Designing a Minibinder Against KaiB: A Worked Tutorial

An arginine stands out on the surface studied here. It carries a positive charge among mostly greasy neighbours, and a good partner has to answer both the charge and the grease. The target is KaiB, a circadian clock protein, here from the bacterium Persicimonas caeni. The binder is a 63-residue minibinder. Every structure and every ranking below is computed; no measured affinity stands behind any of them.

Target sequence: MSVNVNSASDVSTSSKNLHVAGDTPAGTRPMNKPSDQTLQLRLYVAPNSRASTLARRNLETALDILQPHEADVEVVDVTEHPRRAARDGALVTPLLVRVQPEPRRKVGGTLEDQKSLLAVLSGLS
Starting binder sequence: MSEEKKKLIELLDKAFKQFERNGGEVDLDDEEEKILGRLAEKFPELYIEYLRRVEEYLEEVRQ

This is the structural model for those sequences.
């Protein structure tokens, strides 16, 4: 629900009237599909953090390799949104949370282990 | 002074000790994580201070 709230902008998915609860292509699926290729991620970061910068770059690289058909990736600054970070159990930063596919996964640190990261992003872990 | 604030400090302390001991992983059980999350929402300043401690530790280890 909150991921589809009136965020600063409608995503350019062009499905603006498709989902009443908001229009985030990765956060809301119209129905139960056999494919679990929808990827919903949140990366919690700290400002001026070298570890957070590395995690962002490593995540971007992994997504370029994976080329997911549908992905919702949100980078959240914990100092600007501490309650969101707390709600997601961000006890370290950087922290990657895979909200979908289920089950939820958390990966802390700089995400430097590319093979493990790709396994998480592809749903194999 | 509040009991909730004291509980949050206790859980954050536990989390930080695990973070140090486990090479950057925190292993609270599901119930502890839920309680911590709810209390951190109520007292975000304590939670942000905790995250700063985590960042300071990471900076120190990298040196």
């Amino acid at each position: 629900m909150s991921v589809n709230v009136n965020s600063a902008s409608d995503v350019s998915t062009s499905s603006k009237n498709l989902h009443v609860a908001g229009d985030t292509p990765a956060g809301t699926r119209p129905m139960n599909k056999p494919s679990d290729q929808t990827l919903q991620l949140r990366l919690y970061v700290a400002p001026n953090s070298r570890a957070s910068t590395l995690a962002r770059r490593n995540l971007e690289t992994a997504l370029d390799i994976l080329q997911p058909h549908e992905a919702d990736v949100e980078v959240v600054d914990v100092t600007e949104h501490p309650r969101r970070a707390a709600r997601d159990g961000a006890l370290v930063t950087p922290l990657l949370v895979r909200v979908q596919p289920e089950p939820r996964r958390k990966v802390g640190g700089t995400l430097e282990d590319q093979k493990s990261l790709l396994a998480v992003l592809s749903g194999l872990s | 002074m509040s009991e909730e604030k004291k509980k949050l400090i206790e859980l954050l302390d536990k989390a930080f000790k695990q973070f140090e001991r486990n090479g950057g992983e925190v292993d609270l059980d599901d119930e502890e994580e839920k309680i911590l999350g709810r209390l951190a929402e109520k007292f975000p300043e304590l939670y942000i201070e905790y995250l700063r401690r985590v960042e300071e530790y990471l900076e120190e280890v990298r040196q």

The arginine is the target's R87, and in the starting model the binder's E41 forms a salt bridge with it. Around this pair, Y47 and P44 on the binder's helix 3 lie against the target's P82, while V26, L28, L36 and Y50 gather around the target's L91. Farther along helix 3, E55 reaches the target's A46, S49 and T93. Each trial below changes the current lead, which at first is this starting design.

1. Problem: Two residues on helix 3 change together, L to H at position 51 and V to E at position 54. Describe the change in predicted affinity.
Solution: Predicted affinity falls, and the current lead stays. In the lead, L51 rests against the target's V78, and V54 grazes L91, V92 and T93. The variant's pose is too uncertain to show what replaces these contacts. A likely reason is polarity: both substitutions put polar or charged groups where the target offers mostly greasy ones. The trial cannot say which matters more.

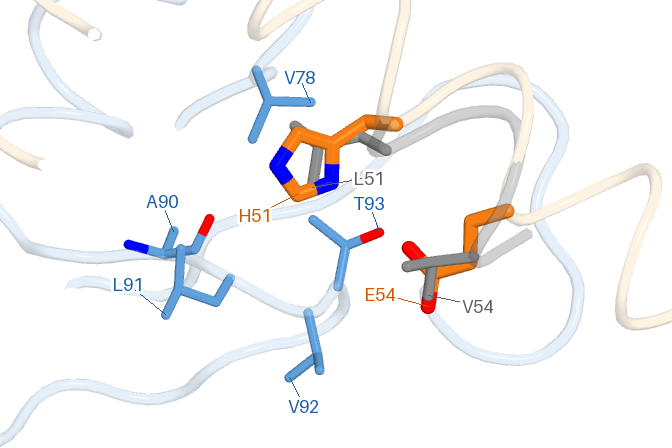
The substitutions L51H and V54E, old side chains gray and new ones orange, laid onto the earlier pose beside target residues V78, A90, L91, V92 and T93 in blue. Throughout, dashed lines are the polar contacts of just the one model drawn; the description keeps to bonds found in a majority of the models.

2. Problem: On helix 1, the substitution is A to L at position 15. How is the predicted favourability of binding affected?
Solution: It goes down, and the current lead stays. A15 has no lasting contact with the target in the lead, and the model of the variant is not dependable enough to show whether L15 gains one. Leucine is larger and greasier than alanine, but the contacts do not explain why that should hurt here.

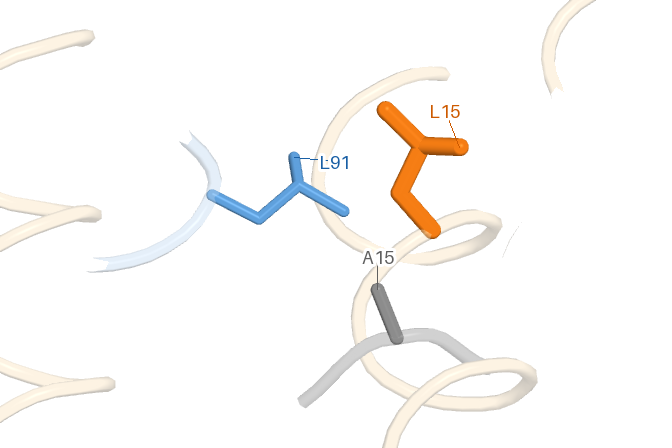
The substitution A15L, shown near target residue L91.

3. Problem: Position 54 on helix 3 returns, this time alone, with V to A. Could you give your best estimate of whether this strengthens, weakens or preserves binding?
Solution: It weakens binding, by the computed estimate, so V54 stays in the current lead. V54 makes only light contact with the target's L91, V92 and T93, and the variant's pose cannot be read with confidence. Alanine is smaller, so a plausible reason is that it covers less of this greasy patch.

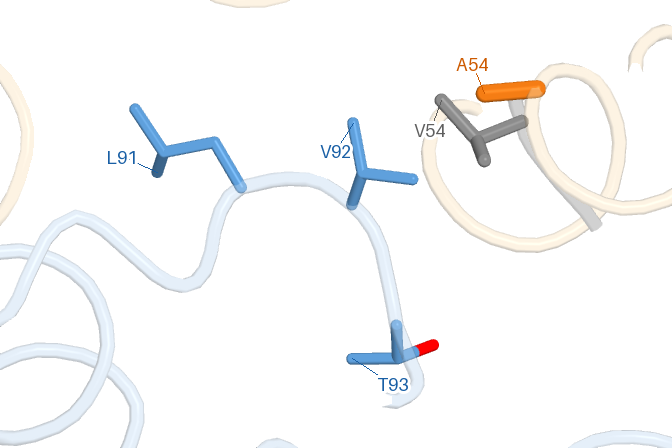
The substitution V54A, shown beside target residues L91, V92 and T93.

4. Problem: One substitution falls on helix 2, L to W at position 36, and another on helix 3, E to L at position 55. Would the pair be a gain or a loss for binding?
Solution: A loss, by prediction, and the current lead is unchanged. L36 sits against the target's L91, while E55 touches A46 and hydrogen-bonds to S49 and T93. No trustworthy pose shows the new contacts. Leucine's side chain cannot form hydrogen bonds, which may be part of the cost, but W36 arrives at the same time and the two effects cannot be separated.

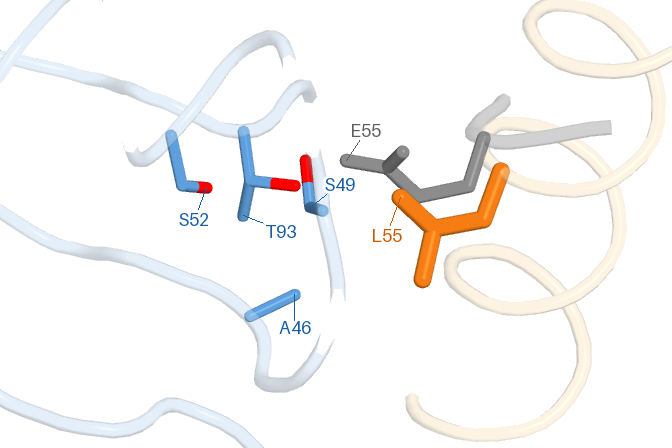
The substitution E55L, shown beside target residues A46, S49, S52 and T93.

5. Problem: Helix 2 takes a small change, G to A at position 37. Is it likely to strengthen binding?
Solution: Yes, likely, according to the ranking, and A37 is carried forward in the new current lead. The direct contact hardly differs: G37 brushes the target's A86, and so does A37. Elsewhere, the salt bridge between the binder's E33 and the target's K106 disappears from the model, so the contacts do not account for the gain. One possible reason lies within the binder, since alanine generally suits a helix better than glycine.

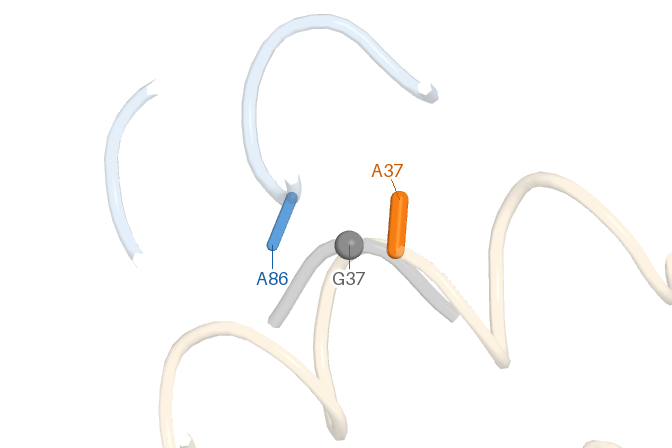
The substitution G37A, shown beside target residue A86.

6. Problem: On helix 3, the substitution is Y to F at position 50, which removes a single hydroxyl group. What is the likely effect?
Solution: Likely a large loss in predicted binding, so Y50 stays in the current lead. Y50's side chain hydrogen-bonds to the backbone of the target's L91 and also rests against that leucine. The variant yields no reliable pose. Phenylalanine keeps the aromatic ring but cannot make the side-chain hydrogen bond, and that missing polarity is the probable reason.

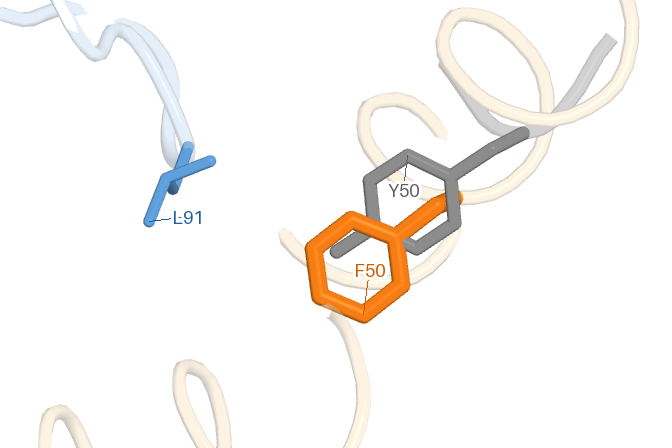
The substitution Y50F, shown beside target residue L91.

7. Problem: Now helix 2 takes A to L at position 40 while helix 3 takes Y to M at position 50. Describe the change in predicted affinity.
Solution: Predicted affinity falls sharply, and the current lead stays. A40 makes only slight contact with the target's A86, whereas Y50 both touches L91 and hydrogen-bonds to its backbone. The new arrangement cannot be modelled with confidence. Methionine is greasy but lacks the hydroxyl, which would fit the loss, though the bulkier L40 may contribute as well.

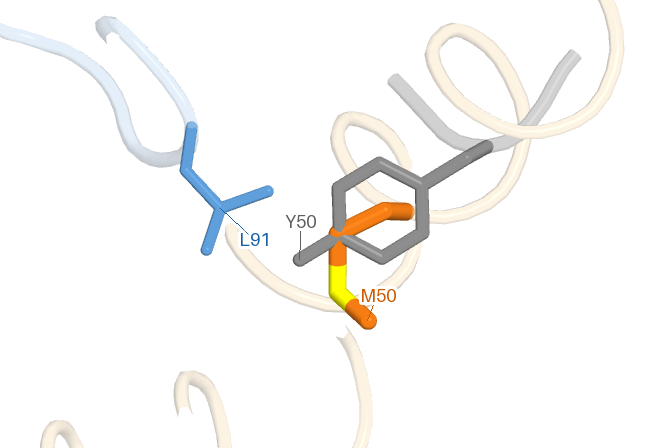
The substitution Y50M, shown beside target residue L91.

8. Problem: Position 40 on helix 2 is tried alone, A to G. How is the predicted favourability of binding affected?
Solution: It goes down by a wide margin, and A40 is kept in the current lead. Glycine still grazes the target's A86, much as alanine does. The salt bridge from the binder's E33 to the target's K106 returns, while E55 loses its contact with A46 and its hydrogen bond to T93. These shifts do not clearly explain so large a drop. Glycine's poorer fit to a helix is one possible cause.

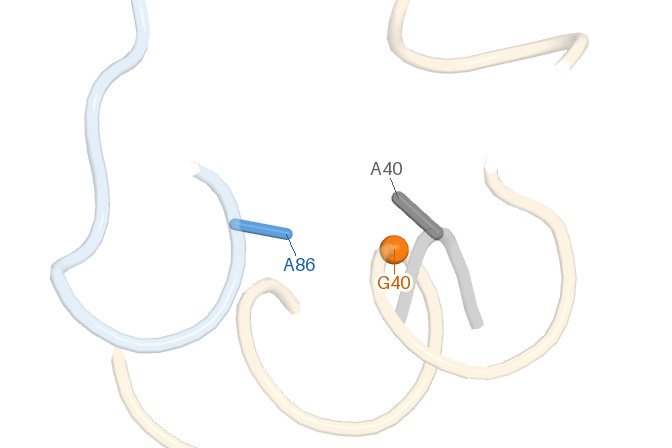
The substitution A40G, shown beside target residue A86.

9. Problem: On helix 3, the substitution is P to M at position 44. What is your best estimate: does it strengthen, weaken or preserve binding?
Solution: It weakens binding, by the computed estimate, and P44 remains in the current lead. M44 still lies against the target's P82 and R83, just as P44 does, so the local contact survives. The rest of the model shifts: A15 meets L91, F16 meets V92 and F19 meets G108, while Y50 loses both its contacts with L91 and E55 loses A46. Those losses may outweigh the new greasy contacts.

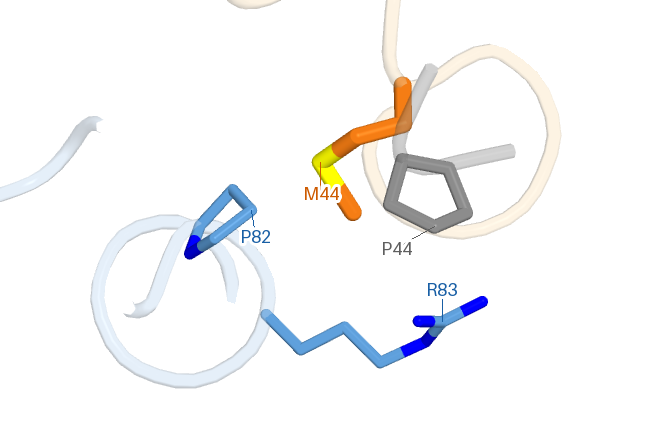
The substitution P44M, shown beside target residues P82 and R83.

10. Problem: A loop residue changes from greasy to polar, L to S at position 28. Would this be a gain or a loss for binding?
Solution: Neither one, by prediction; the ranking is about the same and the current lead stays. L28 only grazes the target's L91 in the lead, and S28 only grazes K106. Y50 again loses its contacts with L91, and E55 loses A46, but A15 now meets L91, F19 meets G108, and the backbone of G24 hydrogen-bonds to that of G108. The gains and losses may roughly cancel.

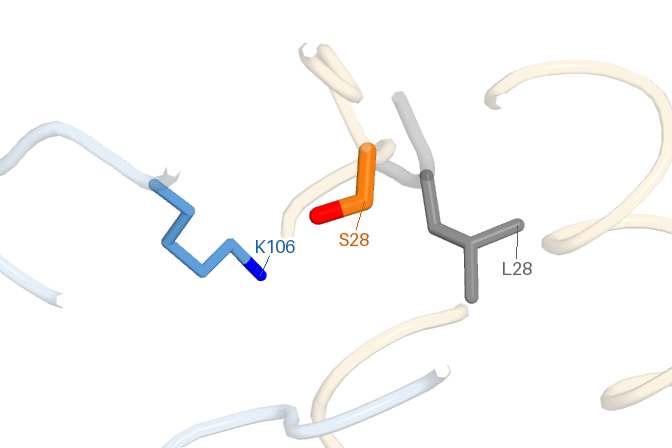
The substitution L28S, with the old binder laid onto the new pose, shown beside target residue K106.

11. Problem: Helix 2 gains a charge with A to K at position 40, and helix 3 loses one with R to W at position 62. Is the pair likely to strengthen binding?
Solution: No, it probably weakens it, and by a large margin, so the current lead stays. A40 lightly touches the target's A86, and R62 sits near R50, a positive charge facing another. Removing that repulsion might be expected to help, yet the pair fares badly and its pose is unclear. K40 adds positive charge to a helix that already meets the target's R83 and R87, which may be the problem, but W62 is not ruled out.

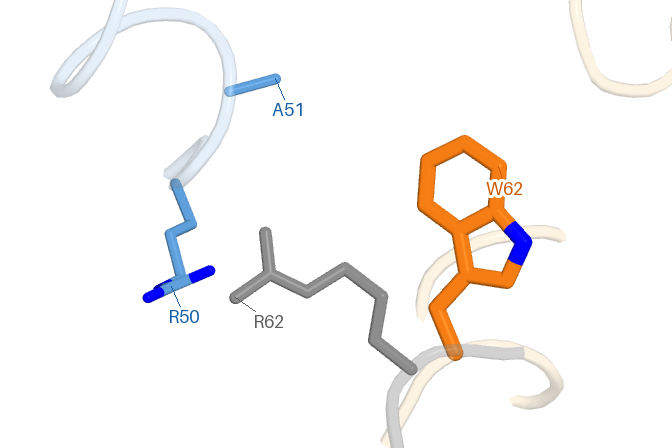
The substitution R62W, laid onto the earlier pose beside target residues R50 and A51.

12. Problem: Two greasy residues are trimmed, L to V at position 36 on helix 2 and I to T at position 48 on helix 3. What is the likely effect?
Solution: Likely a loss in predicted binding, and the current lead stays. L36 sits firmly against the target's L91, but V36 only skims it. I48 rests on P82, while T48 has just light contact with V78, T79 and P82. The smaller valine and the more polar threonine both plausibly weaken greasy contact, and the trial does not divide the blame.

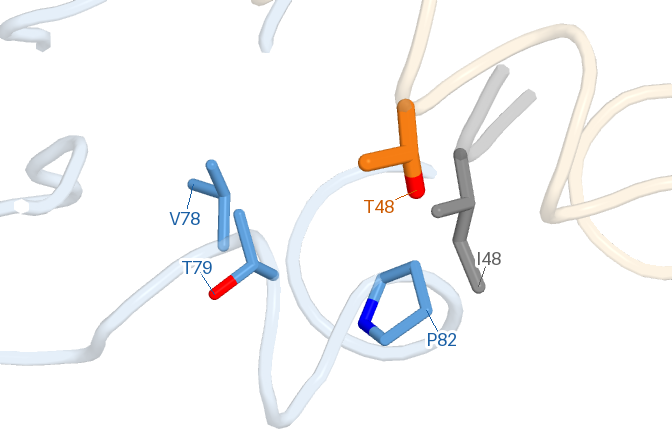
The substitution I48T, shown beside target residues V78, T79 and P82.

13. Problem: Helix 3 receives two large aromatic residues, P to W at position 44 and I to Y at position 48. Describe the change in predicted affinity.
Solution: Predicted affinity falls by a large margin, and the current lead stays. P44 touches the target's P82 and R83, and I48 also meets P82. No dependable pose shows where the new rings go. Their size is the likeliest difficulty, although the two substitutions cannot be told apart.

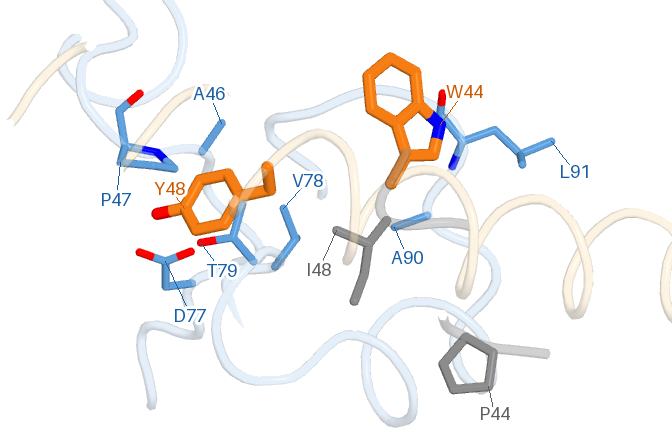
The substitutions P44W and I48Y, laid onto the earlier pose near target residues including V78, T79, A90 and L91.

14. Problem: Farther along helix 3, a greasy residue becomes a charged one, L to K at position 58. How is the predicted favourability of binding affected?
Solution: It goes up, and K58 is carried forward in the new current lead. L58 has no lasting contact with the target, whereas K58's side chain hydrogen-bonds to the backbone of T93. That new polar contact is a reasonable explanation for the gain.

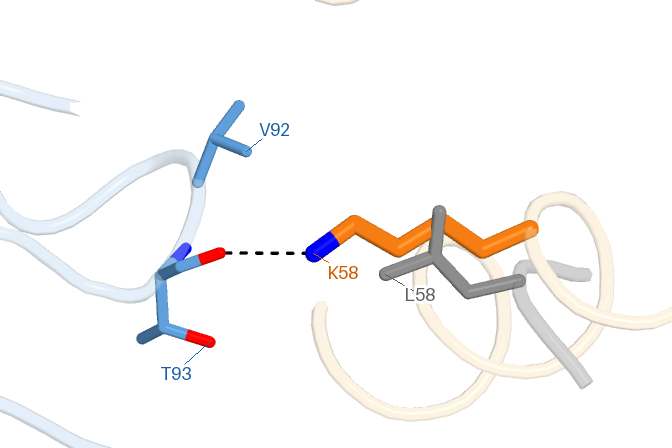
The substitution L58K, shown beside target residues V92 and T93.

15. Problem: Two greasy residues are exchanged for other greasy ones, F to I at position 19 on helix 1 and I to L at position 48 on helix 3. Does the pair strengthen, weaken or preserve binding, at your best estimate?
Solution: It strengthens binding, by the computed estimate, and both substitutions enter the new current lead. I19 keeps F19's contact with the target's V92, and L48 keeps I48's contact with P82. The listed contacts therefore do not explain the improvement, nor do they show which substitution brings it.

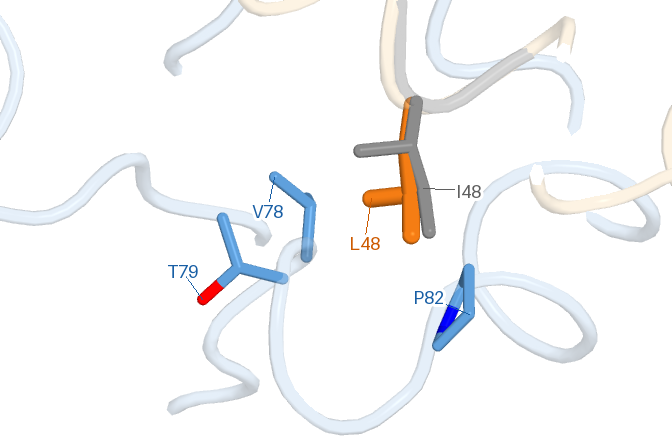
The substitution I48L, shown beside target residues V78, T79 and P82.

16. Problem: Position 48 on helix 3 is revisited alone, L to V. Would this be a gain or a loss for binding?
Solution: Neither one, by prediction; the ranking is about the same, and L48 stays in the current lead. V48 still rests against the target's P82. Both side chains are greasy and of moderate size, which probably explains why the exchange matters so little.

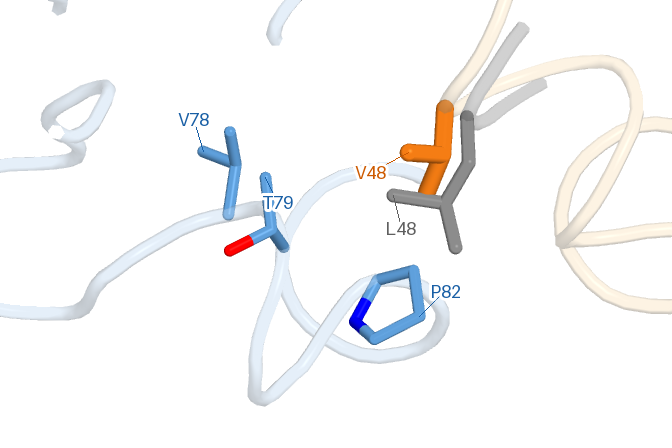
The substitution L48V, shown beside target residues V78, T79 and P82.

The overall best is the lead from trial 15, which carries G37A, L58K, F19I and I48L. It is predicted to bind far better than the starting design, and its modelled interface is confident.

Final binder sequence: MSEEKKKLIELLDKAFKQIERNGGEVDLDDEEEKILARLAEKFPELYLEYLRRVEEYKEEVRQ

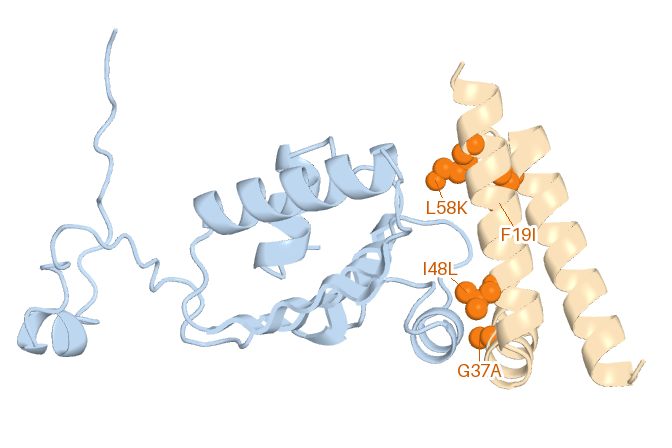
The whole final complex, with the target in pale blue, the binder in pale orange and the side chains that differ from the start as orange spheres.

What does this target want from a binder? The predictions favor greasy side chains of moderate size against its greasy patches. In the final model V26, L36 and Y50 meet L91, I19 meets V92, P44, Y47 and L48 meet P82, and L51 meets V78. At position 48, leucine and valine rank about equally, while threonine and tyrosine appear only in losing pairs. At position 44, proline is favored over methionine, and tryptophan fails alongside another change.

Polar groups pay when they have a partner. Y50 looks most valuable for its side-chain hydrogen bond to L91's backbone, since phenylalanine alone ranks far worse. Some doubt remains, because the L28S model loses that bond with little change in rank. K58 gains a hydrogen bond to T93's backbone. E55 also bonds to T93, and its replacement by leucine is tested only beside L36W. E41 pairs with R87 and is never varied, so its worth is inferred from charge alone.

On helix 2, alanine is favored over glycine at positions 37 and 40, while leucine or lysine at 40 appears only in pairs that fare far worse. The predictions also advise against shrinking V54 to alanine or enlarging A15 to leucine. Position 28 seems forgiving. A sensible next design would keep the greasy contacts and the partnered polar groups, and would change one position at a time wherever paired substitutions leave the cause unsettled.